# Fitting a nanobody to the strands of a DUF2835 protein

A surface made largely of β-strands poses a problem of alignment. Backbone amides need hydrogen-bond partners at the right distance and angle, while the oily and charged side chains between them must also be accommodated. The site on this DUF2835 domain-containing protein from Colwelliaceae was such a surface, with aromatic, aliphatic and basic residues on its strands and helices and loops alongside.

Target sequence: MKYYFSLYISREDFMPYYTGRVSTVVTRATNGQRVQFPAMYLRKFMTNSGVKGHFCLETDNNKFISLEKI

Starting nanobody: QVQLVESGGGLVQAGGSLRLSCTASGRSIEEFNVAWFRQAPGKERDRVSAIGTLADDTWYHDSVKGRFTISRDNAKNTVYLQMNSLKPEDTAVYYCAAEPPILGSGSDEYDYWGQGTQVTVSS

Co-folded model of the target and the binder:
């Protein structure tokens, strides 16, 4: 199952997820469904401007498969 | 702490066009995912279109795809819904709603809602 979403989050707002204080991200896919995945998979996309991009989350029966920036 | 105000509704003949605006105050609309919902009398509120924090992250319900276009203008603190080729079944109160891009663990509902604007399409 693939879910698409965009993020534009400041570095300050993402810091709890980057440092591991909060281990999961919850966001709304464009189709309206809430999706949840481990924050660790977004950390590599953080820059001095925060996290910005379009993403595709792939899952199988609620099991994480991949998160890709598209 | 953000208020949303819809405008641009009205009465239009079938085949006509309207542009709805959702203007935010208190905070910048660029901080939010925004969706348009509509509710016809006696029916549940339906999600019609949505736009992410990035302007090209758009979604349309199948019933409006190809006819409606959502866009944002962050400089004007406004999200638009351009509605073309309107049909009587598009008659509803249209609401804009906003939420931050990362959500809390709470309710599945959007955080902020406008008061709605009536769209009436006559045959």
């Amino acid at each position: 199952m693939k879910y698409y979403f965009s993020l534009y989050i400041s570095r300050e707002d993402f810091m709890p997820y980057y440092t591991g204080r909060v281990s999961t991200v919850v966001t709304r896919a464009t189709n309206g469904q809430r999706v949840q995945f481990p924050a660790m998979y977004l950390r590599k996309f953080m820059t001095n401007s925060g996290v910005k991009g379009h993403f595709c989350l792939e899952t199988d029966n609620n099991k994480f498969i991949s998160l890709e920036k598209i | 702490q953000v208020q949303l105000v819809e405008s641009g509704g009205g009465l239009v003949q079938a085949g006509g066009s309207l542009r709805l605006s959702c203007t935010a105050s208190g905070r910048s609309i660029e901080e939010f995912n925004v969706a348009w919902f509509r509710q016809a009398p006696g029916k549940e509120r339906d999600r019609v279109s949505a736009i992410g924090t990035l302007a090209d992250d758009t979604w349309y319900h199948d019933s409006v795809k190809g006819r409606f276009t959502i866009s944002r203008d962050n400089a004007k603190n406004t999200v638009y819904l351009q509605m073309n080729s309107l049909k009587p079944e598009d008659t509803a109160v249209y609401y804009c709603a906003a939420e931050p891009p990362i959500l809390g663990s709470g309710s599945d509902e959007y955080d902020y809602w406008g008061q709605g604007t009536q769209v009436t399409v006559s045959s």

Numbering runs sequentially along each chain and follows no antibody scheme. All structures and binding effects described here, however believable, were computed and not measured.

The 123-residue nanobody began with its CDR2 loop against the target's Ser6, Tyr8 and His54, and its CDR3 loop along the target's Val25 to Arg28 and Arg34. Each mutant was made from, and compared with, the best design up to that point, called the template.

## 1. Thr53→His/Asp56→Gln/Tyr110→Trp

The binder's Thr53 hydrogen-bonded to the backbone of the target's Tyr8, its Asp56 bonded to the target's His54, and its Tyr110 lay against the target's Arg28. The mutant was a far poorer predicted binder, with no reliable placement on the target. Every new side chain was larger, so crowding was plausible, but none could be blamed individually.

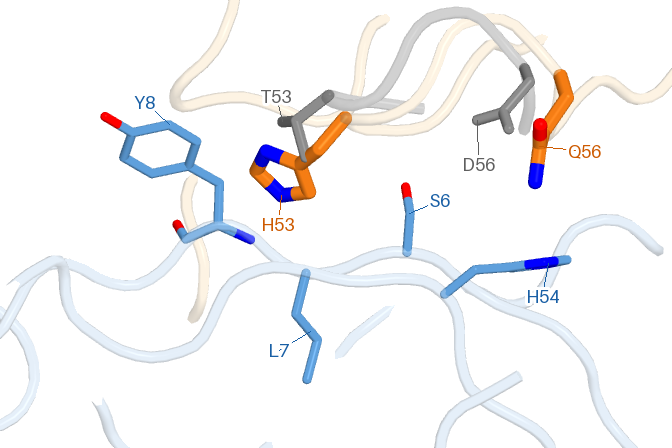
Thr53→His and Asp56→Gln near the target's Ser6, Tyr8 and His54, with old side chains in gray, new ones in orange and target residues in blue. Each close-up shows one of several predicted models, with close polar atoms joined by dashes; the text goes by what most predictions agree on, which may be fewer bonds.

## 2. Leu54→Phe/Ser105→Lys/Asp108→Tyr

Leu54 nestled among the target's Ser6, Tyr8 and Lys52 to His54. Ser105 grazed the target's Arg34, while Asp108 rested on that arginine and formed a salt bridge and a backbone hydrogen bond with Arg28. Computed binding went down sharply, and no convincing complex emerged. Removing an acid and adding a lysine beside the arginines may have hurt, as may the rigid ring at position 54.

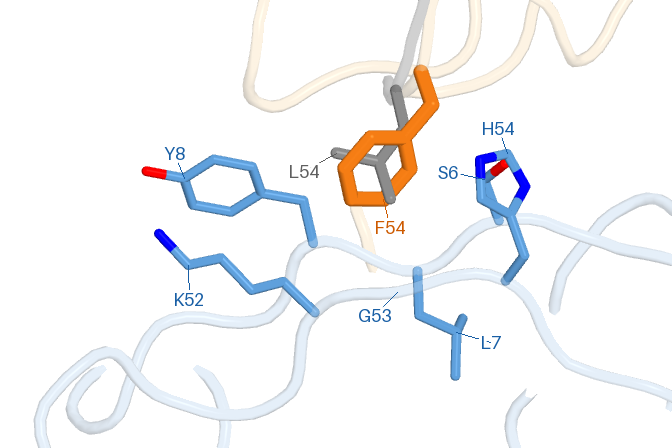
Leu54→Phe among the target's Ser6, Leu7, Tyr8, Lys52, Gly53 and His54.

## 3. Gly104→Met

Gly104 in CDR3 made a backbone hydrogen bond with the target's Arg34. This mutant underperformed in silico, and its position on the target was uncertain. Glycine permits backbone angles that other residues resist, so methionine perhaps disturbed the shape of the loop.

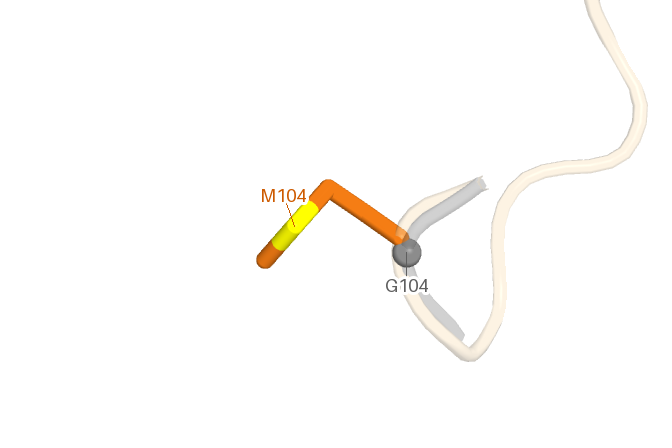
Gly104→Met, with no target residue close enough to be drawn.

## 4. Glu31→Ser

Glu31 in CDR1 had no lasting contact with the target. Predicted affinity rose with serine, and the mutant became the template. Ser31 only brushed the target's Tyr8. Elsewhere, the binder's Leu54 gained a backbone hydrogen bond with the target's Ser6, while its Leu103 lost touch with Arg28. Shedding a long, unpaired acid may have let the neighboring loop settle.

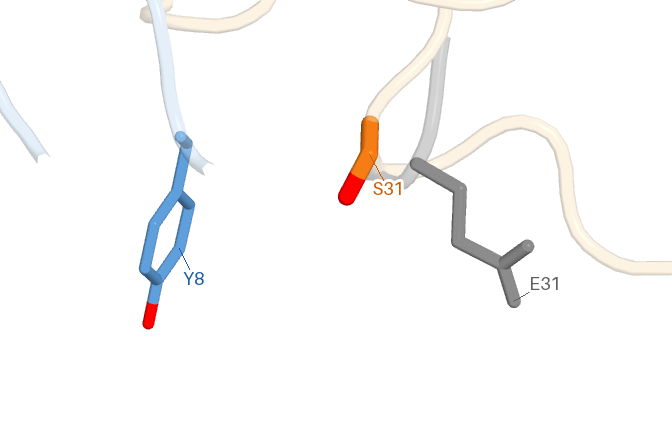
Glu31→Ser beside the target's Tyr8.

## 5. Asp57→Asn

Asp57 in CDR2 sat against the target's Ser6, hydrogen-bonding to both its side chain and its backbone. The mutant was a much poorer predicted binder and could not be placed with confidence. Asparagine has nearly the same shape but is neutral and trades an acceptor for a donor, which apparently did not suit this template's arrangement around Ser6.

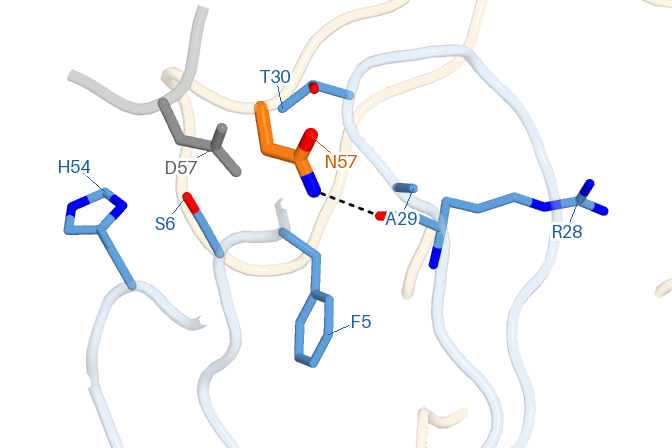
Asp57→Asn near the target's Phe5, Ser6, Arg28, Thr30 and His54.

## 6. Thr53→Asn/Ser107→Gln/Asp108→Tyr

Thr53 hydrogen-bonded with the target's Ser6 and Tyr8, and the backbone of Ser107 with the target's Arg34. Asp108 now paired its charge with Arg34 and still bonded with Arg28. Computed binding went down.

The nanobody shifted. Asn53 kept the Tyr8 bond and lay against the target's Leu7 and Tyr8, but Gln107 merely skimmed the target's Val22 and Tyr108 found no stable partner. CDR1 reached the target's Asp13 and Tyr8, a gain that seemingly failed to offset losses that included the arginine contacts.

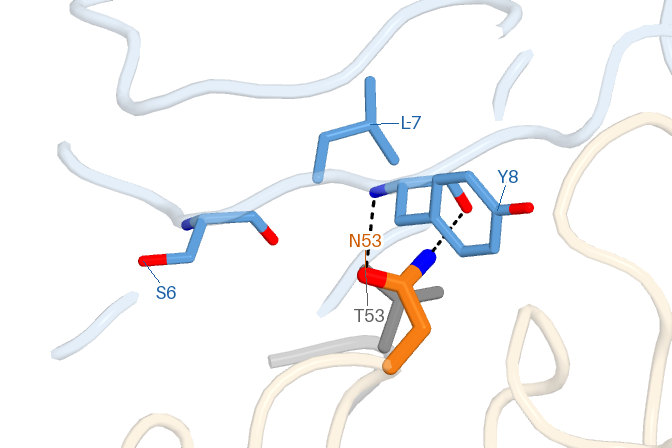
Thr53→Asn by the target's Ser6, Leu7 and Tyr8, with the old binder laid onto the new pose.

## 7. Pro101→Glu/Asp108→Gly/Tyr110→Ile

The backbone of Pro101 bonded with the target's Thr27, Asp108 engaged the target's Arg28 and Arg34, and Tyr110 leaned on Arg28. Predicted affinity fell steeply, leaving no dependable pose. Likely causes included the loss of both arginine partners and the arrival of a charge near the target's oily Leu7 and Ile9.

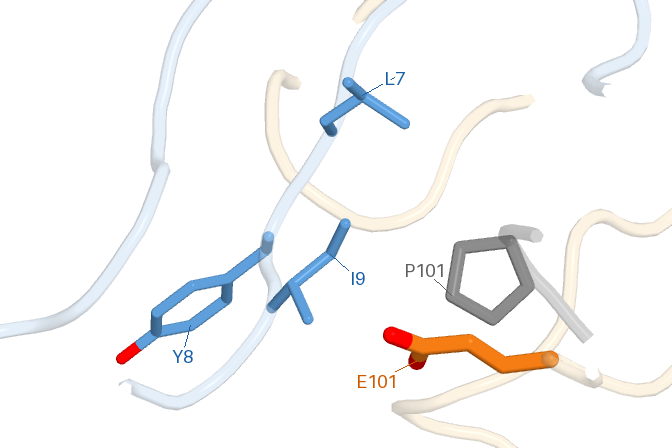
Pro101→Glu near the target's Leu7, Tyr8 and Ile9, with the mutant laid onto the template's pose.

## 8. Gly52→Val/Pro101→Met/Ile102→Phe

Gly52 lightly touched the target's Ser6, Pro101 bonded with its Thr27, and Ile102 rested among its Ile9, Tyr17 and Val25. The mutant underperformed badly in silico and had no well-defined binding position. Although the new side chains were hydrophobic, together they may have been too bulky for the space.

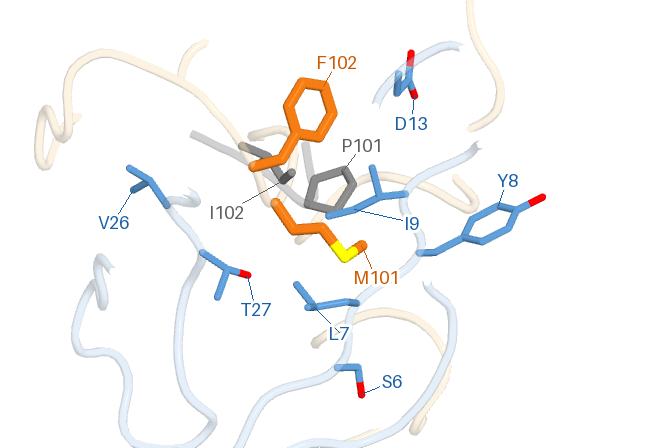
Ile102→Phe and Pro101→Met near the target's Leu7, Ile9, Asp13, Val26 and Thr27.

## 9. Ser105→Gln

Ser105 made only glancing contact with the target's Arg34. Glutamine gave a poorer predicted binder. It held no target residue itself, yet the binder lost the hydrogen bonds from Thr53 to the target's Tyr8 and from Pro101 to the target's Thr27. New contacts by the binder's Glu30, Asn33 and Pro101 evidently did not compensate. The effect was probably indirect, transmitted through the CDR3 loop.

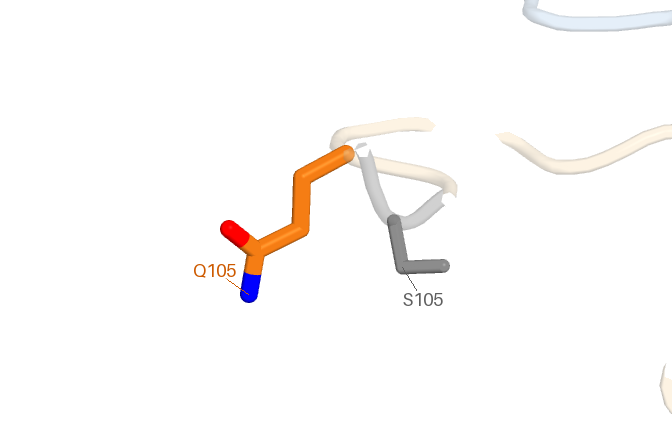
Ser105→Gln, with the old binder laid onto the new pose and no target residue near enough to draw.

## 10. Thr53→Ser

Thr53 bonded through its own backbone to the target's Ser6, and also to the backbone of the target's Tyr8. Computed binding went up greatly, making this mutant the template. Ser53 kept the Ser6 bond and exchanged the Tyr8 bond for close packing against Leu7 and Tyr8. In this pose, dropping a methyl group may have let CDR2 sit more snugly on the strand.

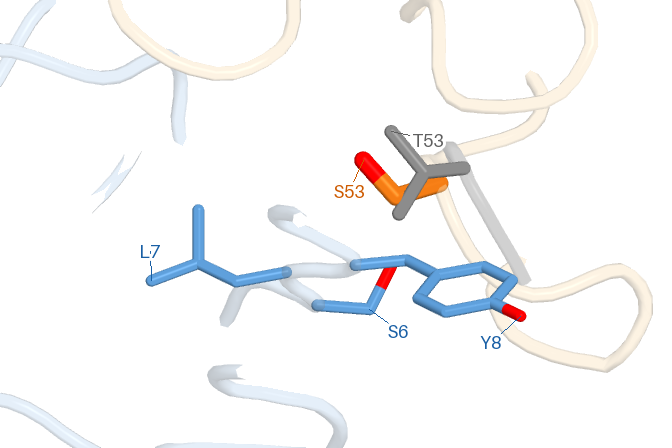
Thr53→Ser against the target's Ser6, Leu7 and Tyr8.

## 11. Ser53→Phe/Leu103→Ala/Tyr110→Pro

Ser53 lay along the target's Ser6 to Tyr8. Leu103 paired backbones with the target's Val26 and contacted Val26, Thr27 and Arg34, while Tyr110 covered the target's Arg28. Predicted affinity fell a long way, and no credible complex was found. A ring in a tight spot, lost leucine packing and a proline-constrained backbone could each have contributed.

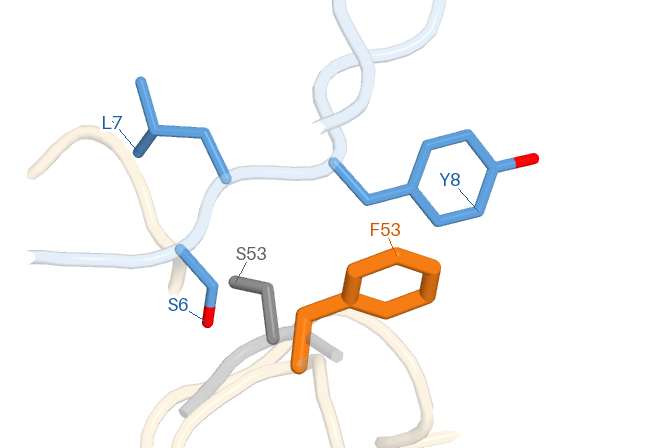
Ser53→Phe by the target's Ser6, Leu7 and Tyr8.

## 12. Ser53→Thr/Asp57→Asn/Pro101→Ala

Ser53 lay along the target's Ser6 to Tyr8, and Asp57 held the target's Ser6. Pro101 touched the target's Ile9 and bonded with its Thr27. This mutant outperformed the template in silico and replaced it.

The nanobody moved to a new pose. Thr53 bonded to and packed against the target's Tyr8, Asn57 bonded to the target's Thr27 and the backbones of Ser6 and Arg28, and Ala101 paired backbones with the target's Val26. In CDR1, Arg27 formed a salt bridge and Ser31 a hydrogen bond with the target's Asp13, while Glu30 met Tyr8. Some older contacts were lost, including the bond from the binder's Arg47 to the target's Thr30.

This sequence differed from mutant 5 only by Pro101→Ala, so alanine made the difference in that background. Unlike proline, it has a backbone NH, which probably allowed a new alignment with the target strand in which Asn57 became useful.

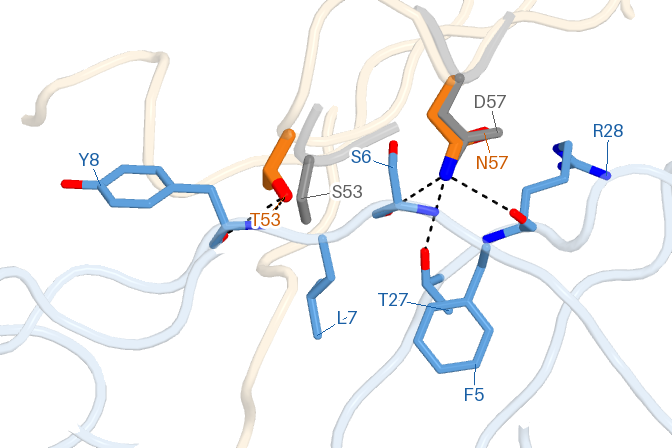
Asp57→Asn and Ser53→Thr near the target's Ser6, Tyr8, Thr27 and Arg28, with the old binder laid onto the new pose.

## 13. Thr53→Val

Thr53 both hydrogen-bonded to the backbone of the target's Tyr8 and packed against that residue. With valine, computed binding went down drastically. Val53 still lay along the target's Ser6 to Tyr8 and made a backbone bond with Ser6, but the pose slid and the CDR1 contacts with Asp13 and Tyr8 disappeared. Valine resembles threonine without the hydroxyl, suggesting that this group helped fix the alignment.

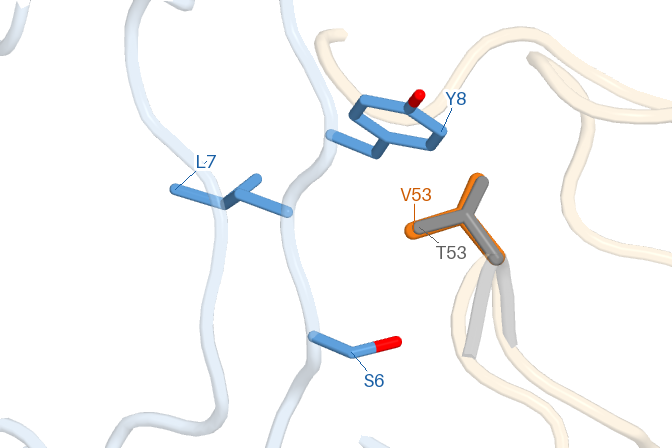
Thr53→Val beside the target's Ser6, Leu7 and Tyr8, with the old binder laid onto the new pose.

## 14. Leu54→Ser

Leu54 spread across the target's Ser6, Leu7, Tyr8 and Lys52. The serine mutant underperformed by a wide margin in silico. Ser54 made just a backbone bond with Ser6, and as the nanobody shifted, CDR1 lost its bonds to the target's Asp13 and Val26. Leucine's nonpolar bulk seemed to anchor more than its own loop.

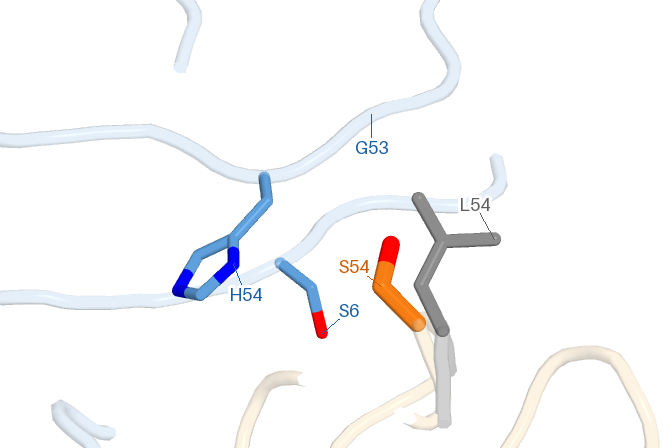
Leu54→Ser near the target's Ser6, Gly53 and His54, with the old binder laid onto the new pose.

## 15. Thr53→Ser

Thr53 in this template still bonded to and rested on the target's Tyr8. Predicted affinity fell heavily, and the mutant had no trustworthy pose. The same substitution had helped in mutant 10, when Asp57 and Pro101 were present. The newer arrangement apparently needed threonine's methyl as well as its hydroxyl, so a preference found in one template did not transfer to another.

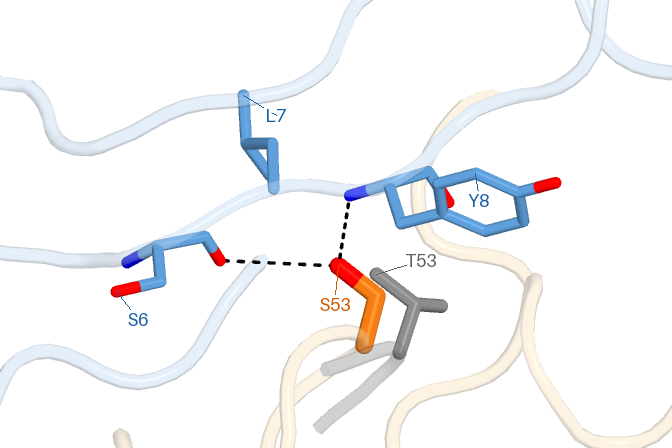
Thr53→Ser alongside the target's Ser6, Leu7 and Tyr8.

## 16. Leu103→Ile

Leu103 now paired backbones with the target's Ser23 and Thr24 and lay against Thr24 and Val26. Computed binding was essentially unchanged, and the template was kept. Ile103 preserved those contacts, though the binder's Ile102 lost touch with the target's Val25. Either branched aliphatic side chain seemed adequate here.

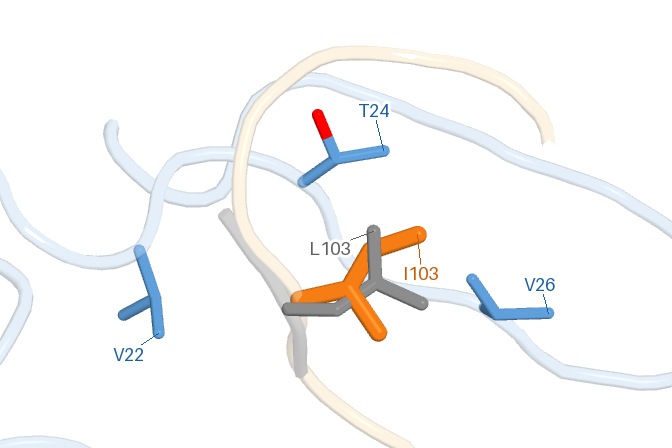
Leu103→Ile near the target's Val22, Thr24 and Val26.

## 17. Ser107→Thr

Ser107 only grazed the target's Arg34 and Gln36. The mutant performed about as well as the template in silico and was not carried forward. Thr107 made the same faint contacts, while the binder's Leu103 stopped packing against the target's Thr24. An extra methyl probably mattered little at this fringe.

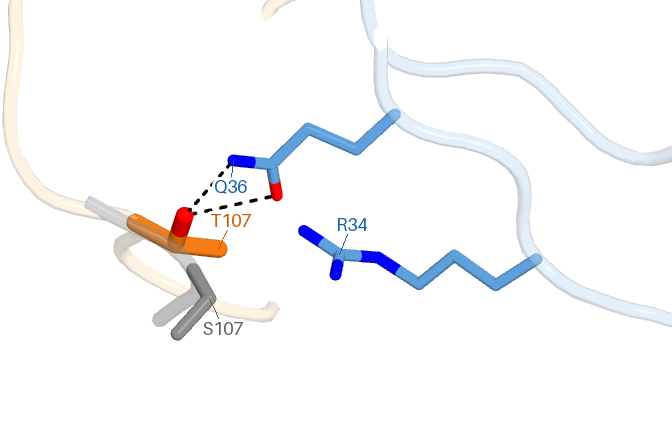
Ser107→Thr beside the target's Arg34 and Gln36.

## 18. Arg27→Lys/Asn33→Tyr/Asp108→Phe

Arg27 formed a salt bridge with the target's Asp13, Asn33 bonded to the backbone of the target's Val26, and Asp108 now scarcely reached the target's Arg34. The mutant was a far poorer predicted binder. Lys27 kept the salt bridge and Phe108 had no consistent contact. Tyr33 gave up the Val26 bond to lie on the target's Arg28, and the binder's Asn57 lost its bonds to Ser6 and Thr27. The tyrosine may have disrupted this polar network, though it was never tested alone.

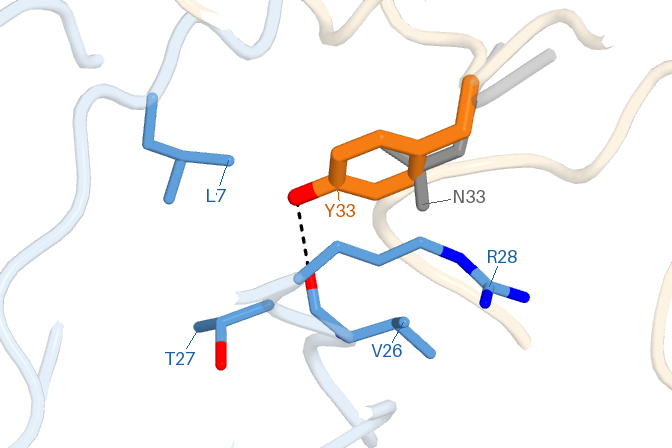
Asn33→Tyr near the target's Leu7, Val26, Thr27 and Arg28.

## The final design

Mutant 12 was the best design overall and a far better predicted binder than the start, with a confidently modelled interface. Its net substitutions were Glu31→Ser/Asp57→Asn/Pro101→Ala, position 53 having returned to threonine.

Final sequence: QVQLVESGGGLVQAGGSLRLSCTASGRSIESFNVAWFRQAPGKERDRVSAIGTLADNTWYHDSVKGRFTISRDNAKNTVYLQMNSLKPEDTAVYYCAAEPAILGSGSDEYDYWGQGTQVTVSS

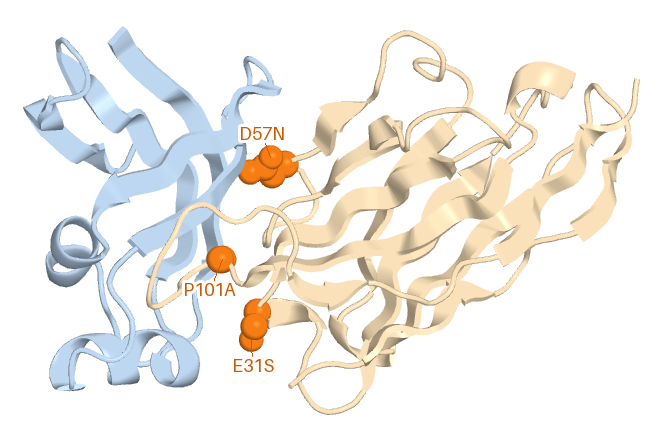
The whole final complex, with the target in pale blue, the binder in pale orange and side chains that differ from the start as orange spheres.

## What this target wants from a binder

The predictions favored a binder that followed the target's exposed backbone closely. In CDR3, that meant alanine at 101 to pair with the target's Val26, and leucine or isoleucine at 103 along its Ser23 and Thr24. Between them, Ile102 filled a largely hydrophobic patch around the target's Ile9, Phe14, Val22, Val25 and Ala39.

In CDR2, the favored residues were threonine at 53 for both bonding and packing with the target's Tyr8, leucine at 54 as a nonpolar anchor, and asparagine at 57, together with Ala101, to bridge the target's strands. Asp56 bonded with the target's Ser6 and His54, and Trp59 covered its Arg28.

In CDR1, the best model offered a positive charge at 27 and a small hydroxyl at 31 to the target's Asp13, and the amide of Asn33 to the target's Val26. The binder's Glu99 balanced the target's Arg34, although its Arg47 remained close to the like charge of the target's Arg28.

The predictions disfavored removing either the hydroxyl or the methyl at 53 in the final pose, shrinking Leu54 to serine, and, in earlier templates, enlarging Gly104 or Ser105. Mutants that introduced aromatic rings also fared poorly, but always carried several substitutions. Above all, the preferences at 53 and 57 depended on the surrounding sequence and would need rechecking whenever the pose moved.